# Side-chain replacements in a minibinder against a bacterial response regulator

The target is a response regulator from a Betaproteobacteria bacterium, possibly a single domain of it.

Target sequence: MTDKRPSLLIVEDDAALRKQMRWLFSAHDCFEADRRETAMAQLRRHEPSVVTVDLGLPPHPNEPTEGLLLIEEILTVAPHTKVVVLSGQGDKTNALKAIALGADDFHEKPIDPDALAHRYRLSNRAMTACA

Starting binder sequence: ESLLDFIAGFYSGERKKLALKLIERVEKSSFSDEEKEFIKNYLLDPEARVKNRKEMKKYVEIINQ

All structures and outcomes here come from computational predictions of the interface, and none has been checked by experiment.

## Arginine 15 to isoleucine, arginine 53 to asparagine

Q: The binder's Arg15 lies against target Ile99, Asp104 and Asp105, and its Arg53 against target Leu75. Both hydrogen-bond to the target's backbone. What happens when they become isoleucine and asparagine, respectively?

A: The pair is predicted to be severely damaging, so the starting binder remains the parent sequence. No reliable binding arrangement emerges. Lost hydrogen bonds may be responsible, though neither replacement can be singled out.

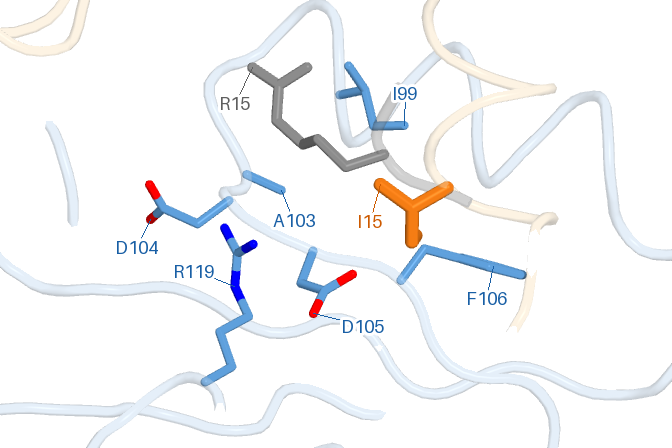
Arginine 15 to isoleucine, with the old side chain gray, the new one orange, and target residues, including Ile99, Asp104 and Asp105, blue. In every panel, a dashed line is a polar contact in that particular model; a bond that most other predictions lack is treated as absent in the text.

## Isoleucine 63 to alanine

Q: The binder's Ile63, in helix 4, rests on target Ala100. How does alanine fare here?

A: This replacement is predicted to be highly damaging, and the binder's placement becomes uncertain. A lone methyl group probably cannot fill the space against so small a partner.

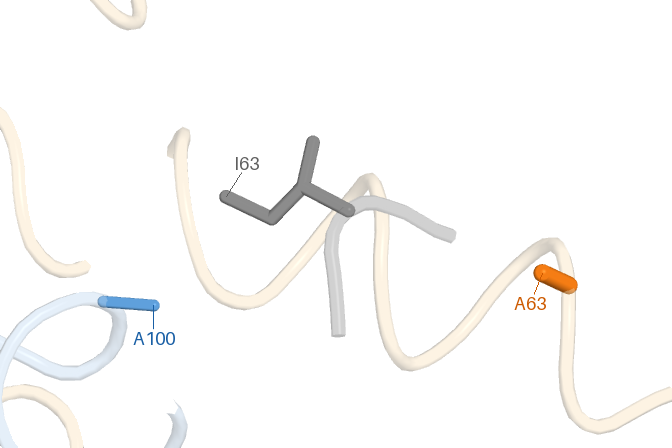
Isoleucine 63 to alanine beside target Ala100, with the variant overlaid on the parent's pose.

## Leucine 18 to glutamate, lysine 21 to valine, asparagine 64 to aspartate

Q: Binder Leu18 covers target Ala95, Leu96 and Ile99, while binder Lys21 touches target Leu96 and binder Asn64 hydrogen-bonds to the backbone of target Lys97. What do glutamate, valine and aspartate do in their places?

A: Together they are predicted to be damaging, with no dependable pose. Putting a charge on a hydrophobic patch at position 18 is one plausible cause, but the effects cannot be separated.

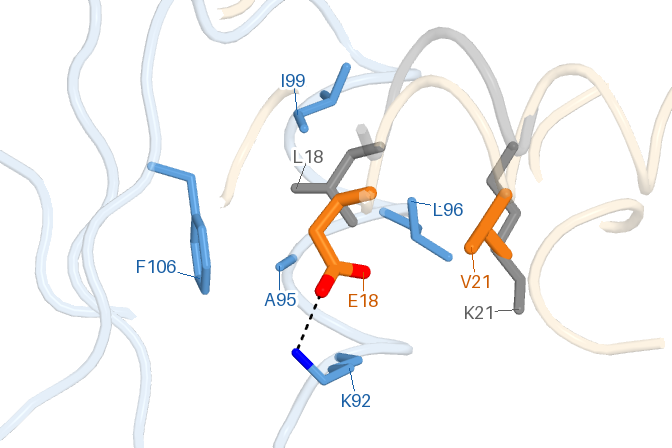
Leucine 18 to glutamate and lysine 21 to valine, near target Lys92, Ala95, Leu96 and Ile99.

## Tyrosine 42 to proline

Q: From helix 3, binder Tyr42 hydrogen-bonds to the backbone of target Leu101. What follows from a change to proline?

A: The change is predicted to be damaging and leaves the docking unclear. Proline lacks the amide hydrogen that helices use and may distort this one.

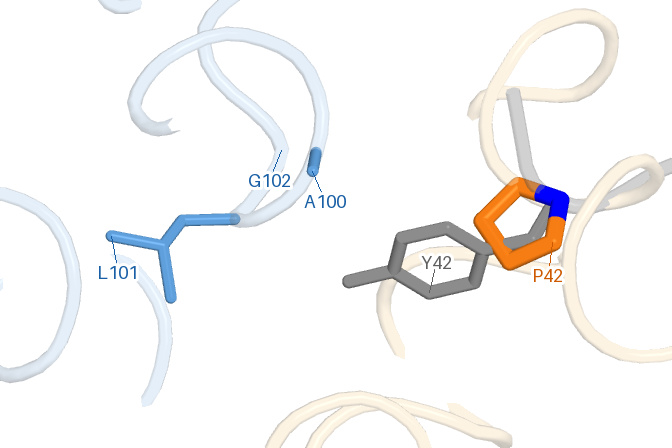
Tyrosine 42 to proline, near target Ala100, Leu101 and Gly102.

## Leucine 18 to isoleucine, glutamate 47 to arginine, methionine 56 to lysine

Q: In the binder, Leu18 sits on the patch around target Leu96, Glu47 has no lasting contact, and Met56 grazes target Ala100. What if they become isoleucine, arginine and lysine?

A: This design is predicted to be severely damaging and cannot be placed reliably. Isoleucine's branching might fit the patch poorly, or the added positive charge might disturb helix 4; the cause is unresolved.

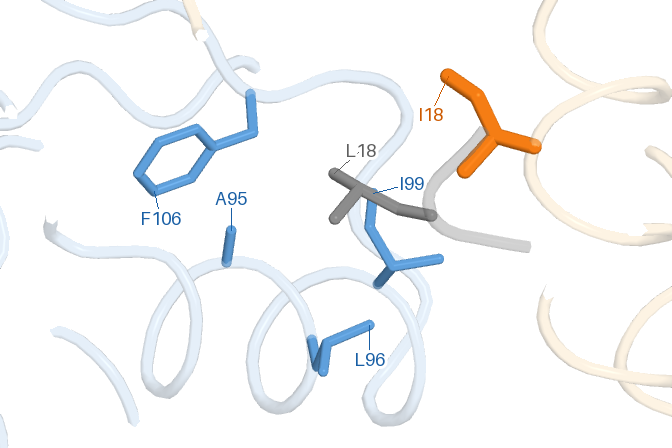
Leucine 18 to isoleucine near target Ala95, Leu96, Ile99 and Phe106, overlaid on the parent's pose.

## Arginine 15 to proline

Q: Binder Arg15 hydrogen-bonds to the backbone of target Ala103 and, through its own backbone, to target Asp105. How does proline compare?

A: Proline is predicted to be damaging, and no clear binding mode appears. It probably sacrifices both bonds and may strain helix 2.

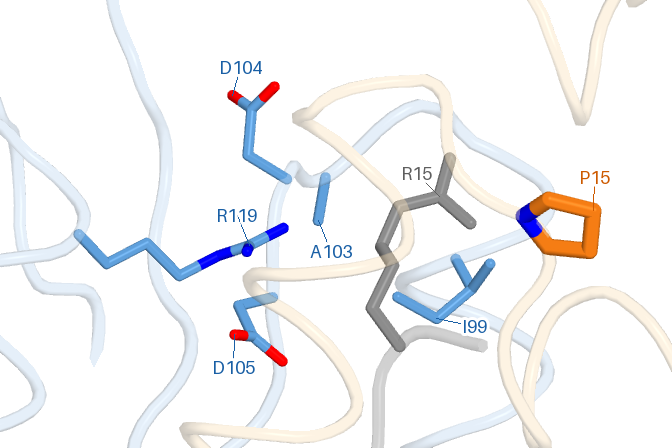
Arginine 15 to proline near target Ile99, Ala103 and Asp105, overlaid on the parent's pose.

## Isoleucine 7 to tyrosine, tyrosine 42 to phenylalanine, lysine 57 to arginine

Q: On the binder, Ile7 has no regular partner, Tyr42 bonds to the backbone of target Leu101, and Lys57 only brushes target Glu72. What comes of tyrosine, phenylalanine and arginine at these sites?

A: The combination is predicted to be advantageous and becomes the parent sequence. The binder shifts, with Phe42 against target Gly102 and Arg57 forming a salt bridge with target Glu72, while Tyr7 stays unengaged. Arginine's longer reach is a plausible explanation, although no replacement is tested alone.

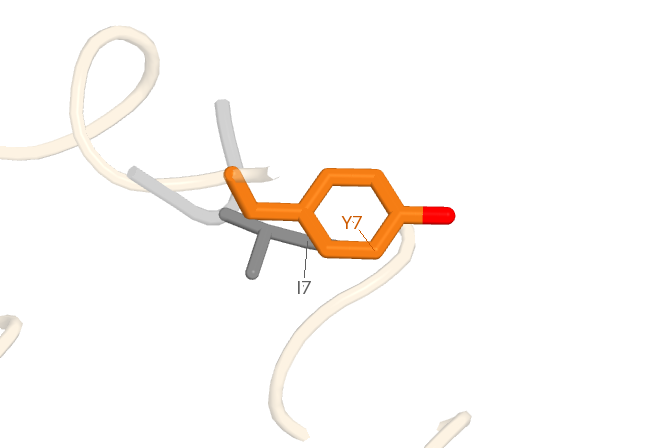
Isoleucine 7 to tyrosine, with no target residue near enough to show.

## Arginine 15 to tyrosine

Q: Binder Arg15 now touches target Ile99 and Asp105 and bonds to the backbone of target Ala103. What does tyrosine do here?

A: It is predicted to be damaging. The ring meets target Ile99, Asp104 and Asp105, but the hydrogen bond is gone. As the binder moves, its Leu22 leaves target Ala100 and its Arg53 gains a bond to the backbone of target Pro79. Packing apparently cannot substitute for arginine's polar tip.

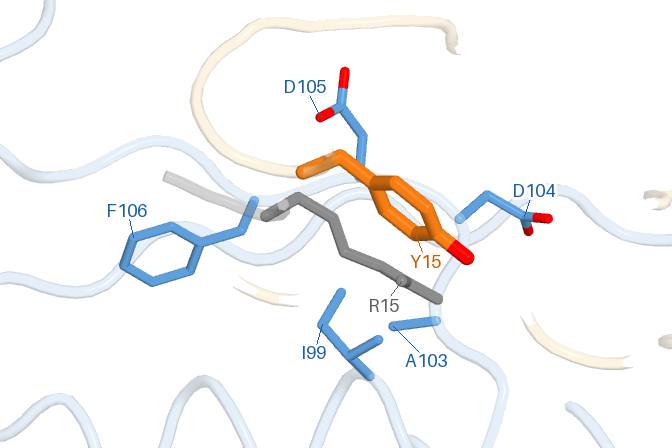
Arginine 15 to tyrosine, near target Ile99, Ala103, Asp104 and Asp105.

## Lysine 21 to tryptophan

Q: In helix 2, binder Lys21 leans on target Leu96. What is the effect of tryptophan?

A: The effect is predicted to be damaging. Trp21 reaches both Lys92 and Leu96 of the target, but binder Leu22 loses target Ala100. The bulky ring may disturb neighboring packing.

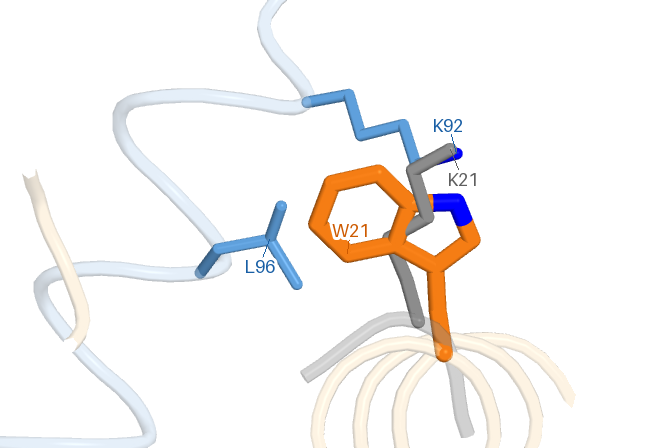
Lysine 21 to tryptophan, beside target Lys92 and Leu96.

## Arginine 15 to tryptophan

Q: What if tryptophan replaces binder Arg15, which contacts target Ile99, Asp105 and the Ala103 backbone?

A: This is predicted to be severely damaging, with no trustworthy placement. A large, rigid ring probably cannot reproduce the hydrogen bonding of a flexible arginine.

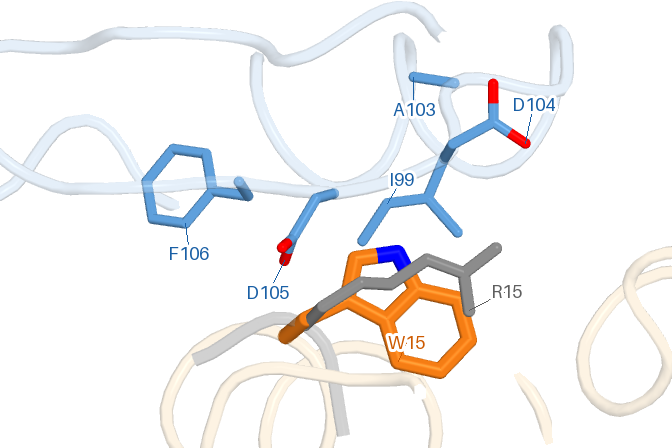
Arginine 15 to tryptophan, near target Ile99, Ala103 and Asp105.

## Proline 46 to methionine, valine 60 to isoleucine

Q: In the binder's helix 4, Pro46 makes no consistent contact and Val60 meets target Ala100. How do methionine and isoleucine fare, respectively?

A: They are predicted to be damaging, and the complex is poorly defined. Isoleucine could crowd the contact, or losing proline could alter the helix; either might be responsible.

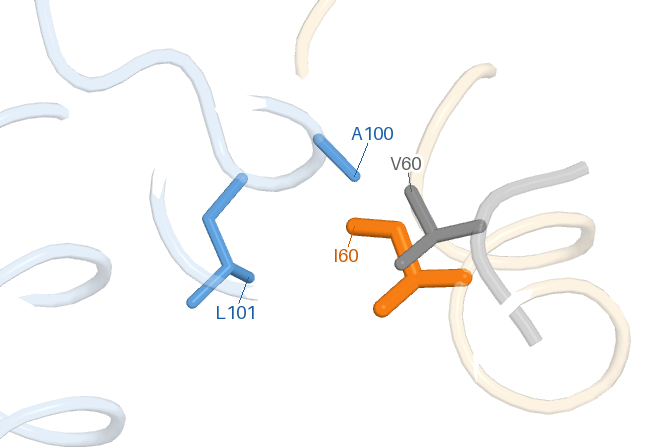
Valine 60 to isoleucine, beside target Ala100 and Leu101.

## Lysine 21 to glutamate

Q: Binder Lys21 lies along target Leu96. What happens when glutamate reverses its charge?

A: The reversal is predicted to be advantageous and enters the parent sequence. Glu21 keeps that contact and adds a salt bridge to target Lys92, while binder Glu14 settles against target Phe106. The likely benefit is attraction where two lysines were previously neighbors.

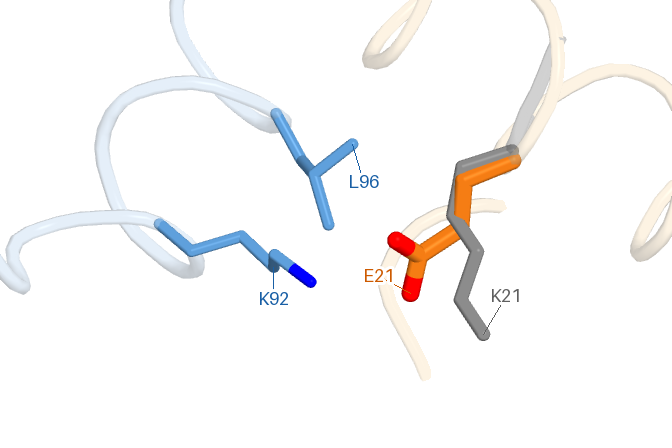
Lysine 21 to glutamate, beside target Lys92 and Leu96.

## Serine 12 to asparagine, arginine 15 to tyrosine

Q: The binder's loop residue Ser12 hydrogen-bonds to target Asp105 and the Phe106 backbone, and its Arg15 to the target backbone at Ala103 and Asp104. What results from asparagine and tyrosine here?

A: The result is predicted to be damaging. The binder repositions, Asn12 disengages, and binder Phe10 loses its backbone bond to target Arg119. Tyr15 retains packing but hydrogen-bonds only through its backbone, to target Asp105. Tyrosine was unfavorable alone, so asparagine's share is uncertain.

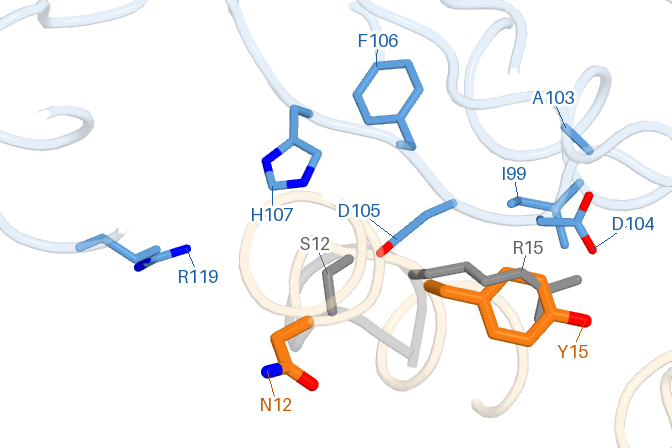
Arginine 15 to tyrosine and serine 12 to asparagine, near target Asp104, Asp105, Phe106 and Arg119.

## Tyrosine 11 to lysine

Q: In the same binder loop, Tyr11 only skims target Asp104, Asp105 and Arg119. How does lysine compare?

A: Lysine is predicted to be damaging. It finds no stable partner, and the binder shifts. The backbone of binder Arg15 gains a bond to target Asp105, but binder Ser12 and Phe10 lose theirs to target Asp105 and Arg119, respectively. Tyrosine may help hold the loop in shape.

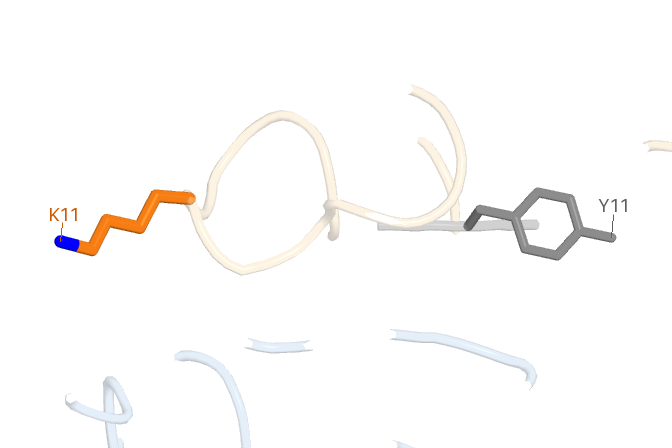
Tyrosine 11 to lysine, with the old binder overlaid on the new pose and no target residue near enough to show.

## Phenylalanine 10 to asparagine, valine 50 to glutamate

Q: Binder Phe10 bonds through its backbone to target Arg119, and binder Val50 touches target Pro79 and His80. What if they become asparagine and glutamate?

A: This pair is predicted to be advantageous and is carried forward. Asn10 keeps the backbone bond, and Glu50 lies against target His80. Binder Arg53 gains contact with target Pro79 and a bond to the backbone of target Gly102. Glutamate may suit the polar histidine, but either replacement could account for the gain.

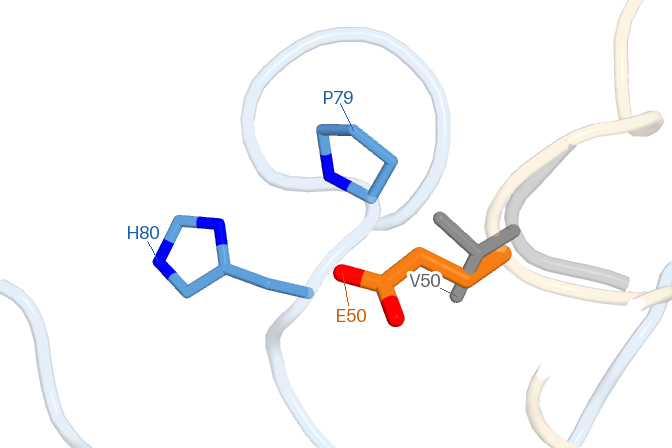
Valine 50 to glutamate, beside target Pro79 and His80.

## Leucine 4 to phenylalanine

Q: Binder Leu4, in helix 1, has no sustained contact with the target. What does phenylalanine do?

A: It is predicted to be tolerated, with essentially no change, and the parent sequence keeps leucine. Phe4 is likewise unengaged. Binder Arg53 loses its new contacts with target Pro79 and Gly102, suggesting that they matter little.

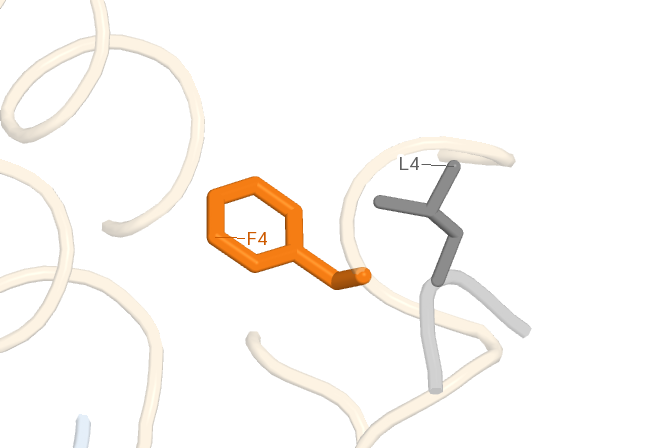
Leucine 4 to phenylalanine, with the old binder overlaid on the new pose and no target residue within drawing range.

## Asparagine 64 to threonine

Q: Near the binder's end, Asn64 touches target Lys97. How does threonine fare?

A: Threonine is predicted to be advantageous and is kept. It contacts target Leu96 as well as Lys97, and binder Glu61 gains a salt bridge to that lysine, although binder Arg53 loses its bond to target Gly102. Threonine's methyl group probably suits the nonpolar surface.

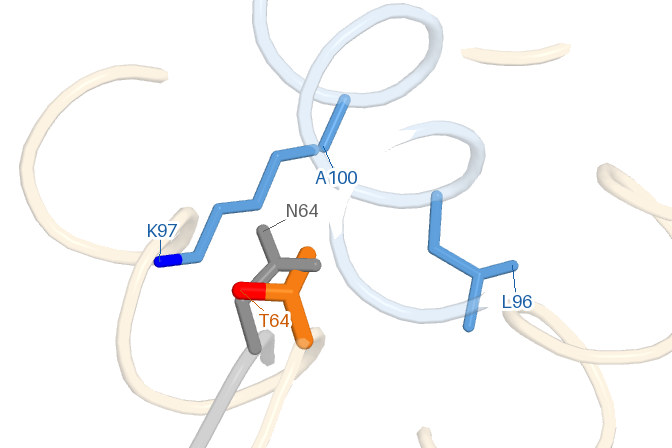
Asparagine 64 to threonine, near target Leu96, Lys97 and Ala100.

## What the predictions favor

The best design overall is: ESLLDFYAGNYSGERKKLALELIERVEKSSFSDEEKEFIKNFLLDPEAREKNRKEMRKYVEIITQ

It carries Tyr7, Asn10, Glu21, Phe42, Glu50, Arg57 and Thr64. Together these are predicted to be strongly advantageous over the start, with a confidently modelled interface.

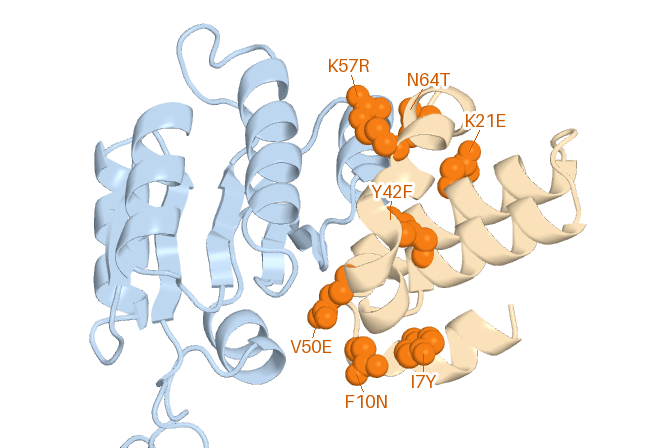
The final complex, with the target pale blue, the binder pale orange, and side chains that differ from the start as orange spheres.

The predictions favor a hydrophobic center, with binder Leu18, Leu22, Phe42, Val60 and Ile63 covering the target from Ala95 to Gly102, and a small threonine at position 64 beside them. They also favor arginine at binder position 15 and the Tyr11–Ser12 loop, which support hydrogen bonds to the target's Ala103–Phe106 stretch and Arg119.

Around this center, complementary charges are preferred: binder Glu21, Arg49, Arg57 and Glu61 pair with target Lys92, Asp104, Glu72 and Lys97, respectively, while binder Glu50 hydrogen-bonds to target His80.

On the binder, the predictions argue against aromatic residues at position 15, proline at 15 or 42, tryptophan at 21, lysine at 11 and shortening Ile63 to alanine. Changing Ser12, Leu18, Arg53 or Val60 also looks risky, though that evidence comes only from combined replacements.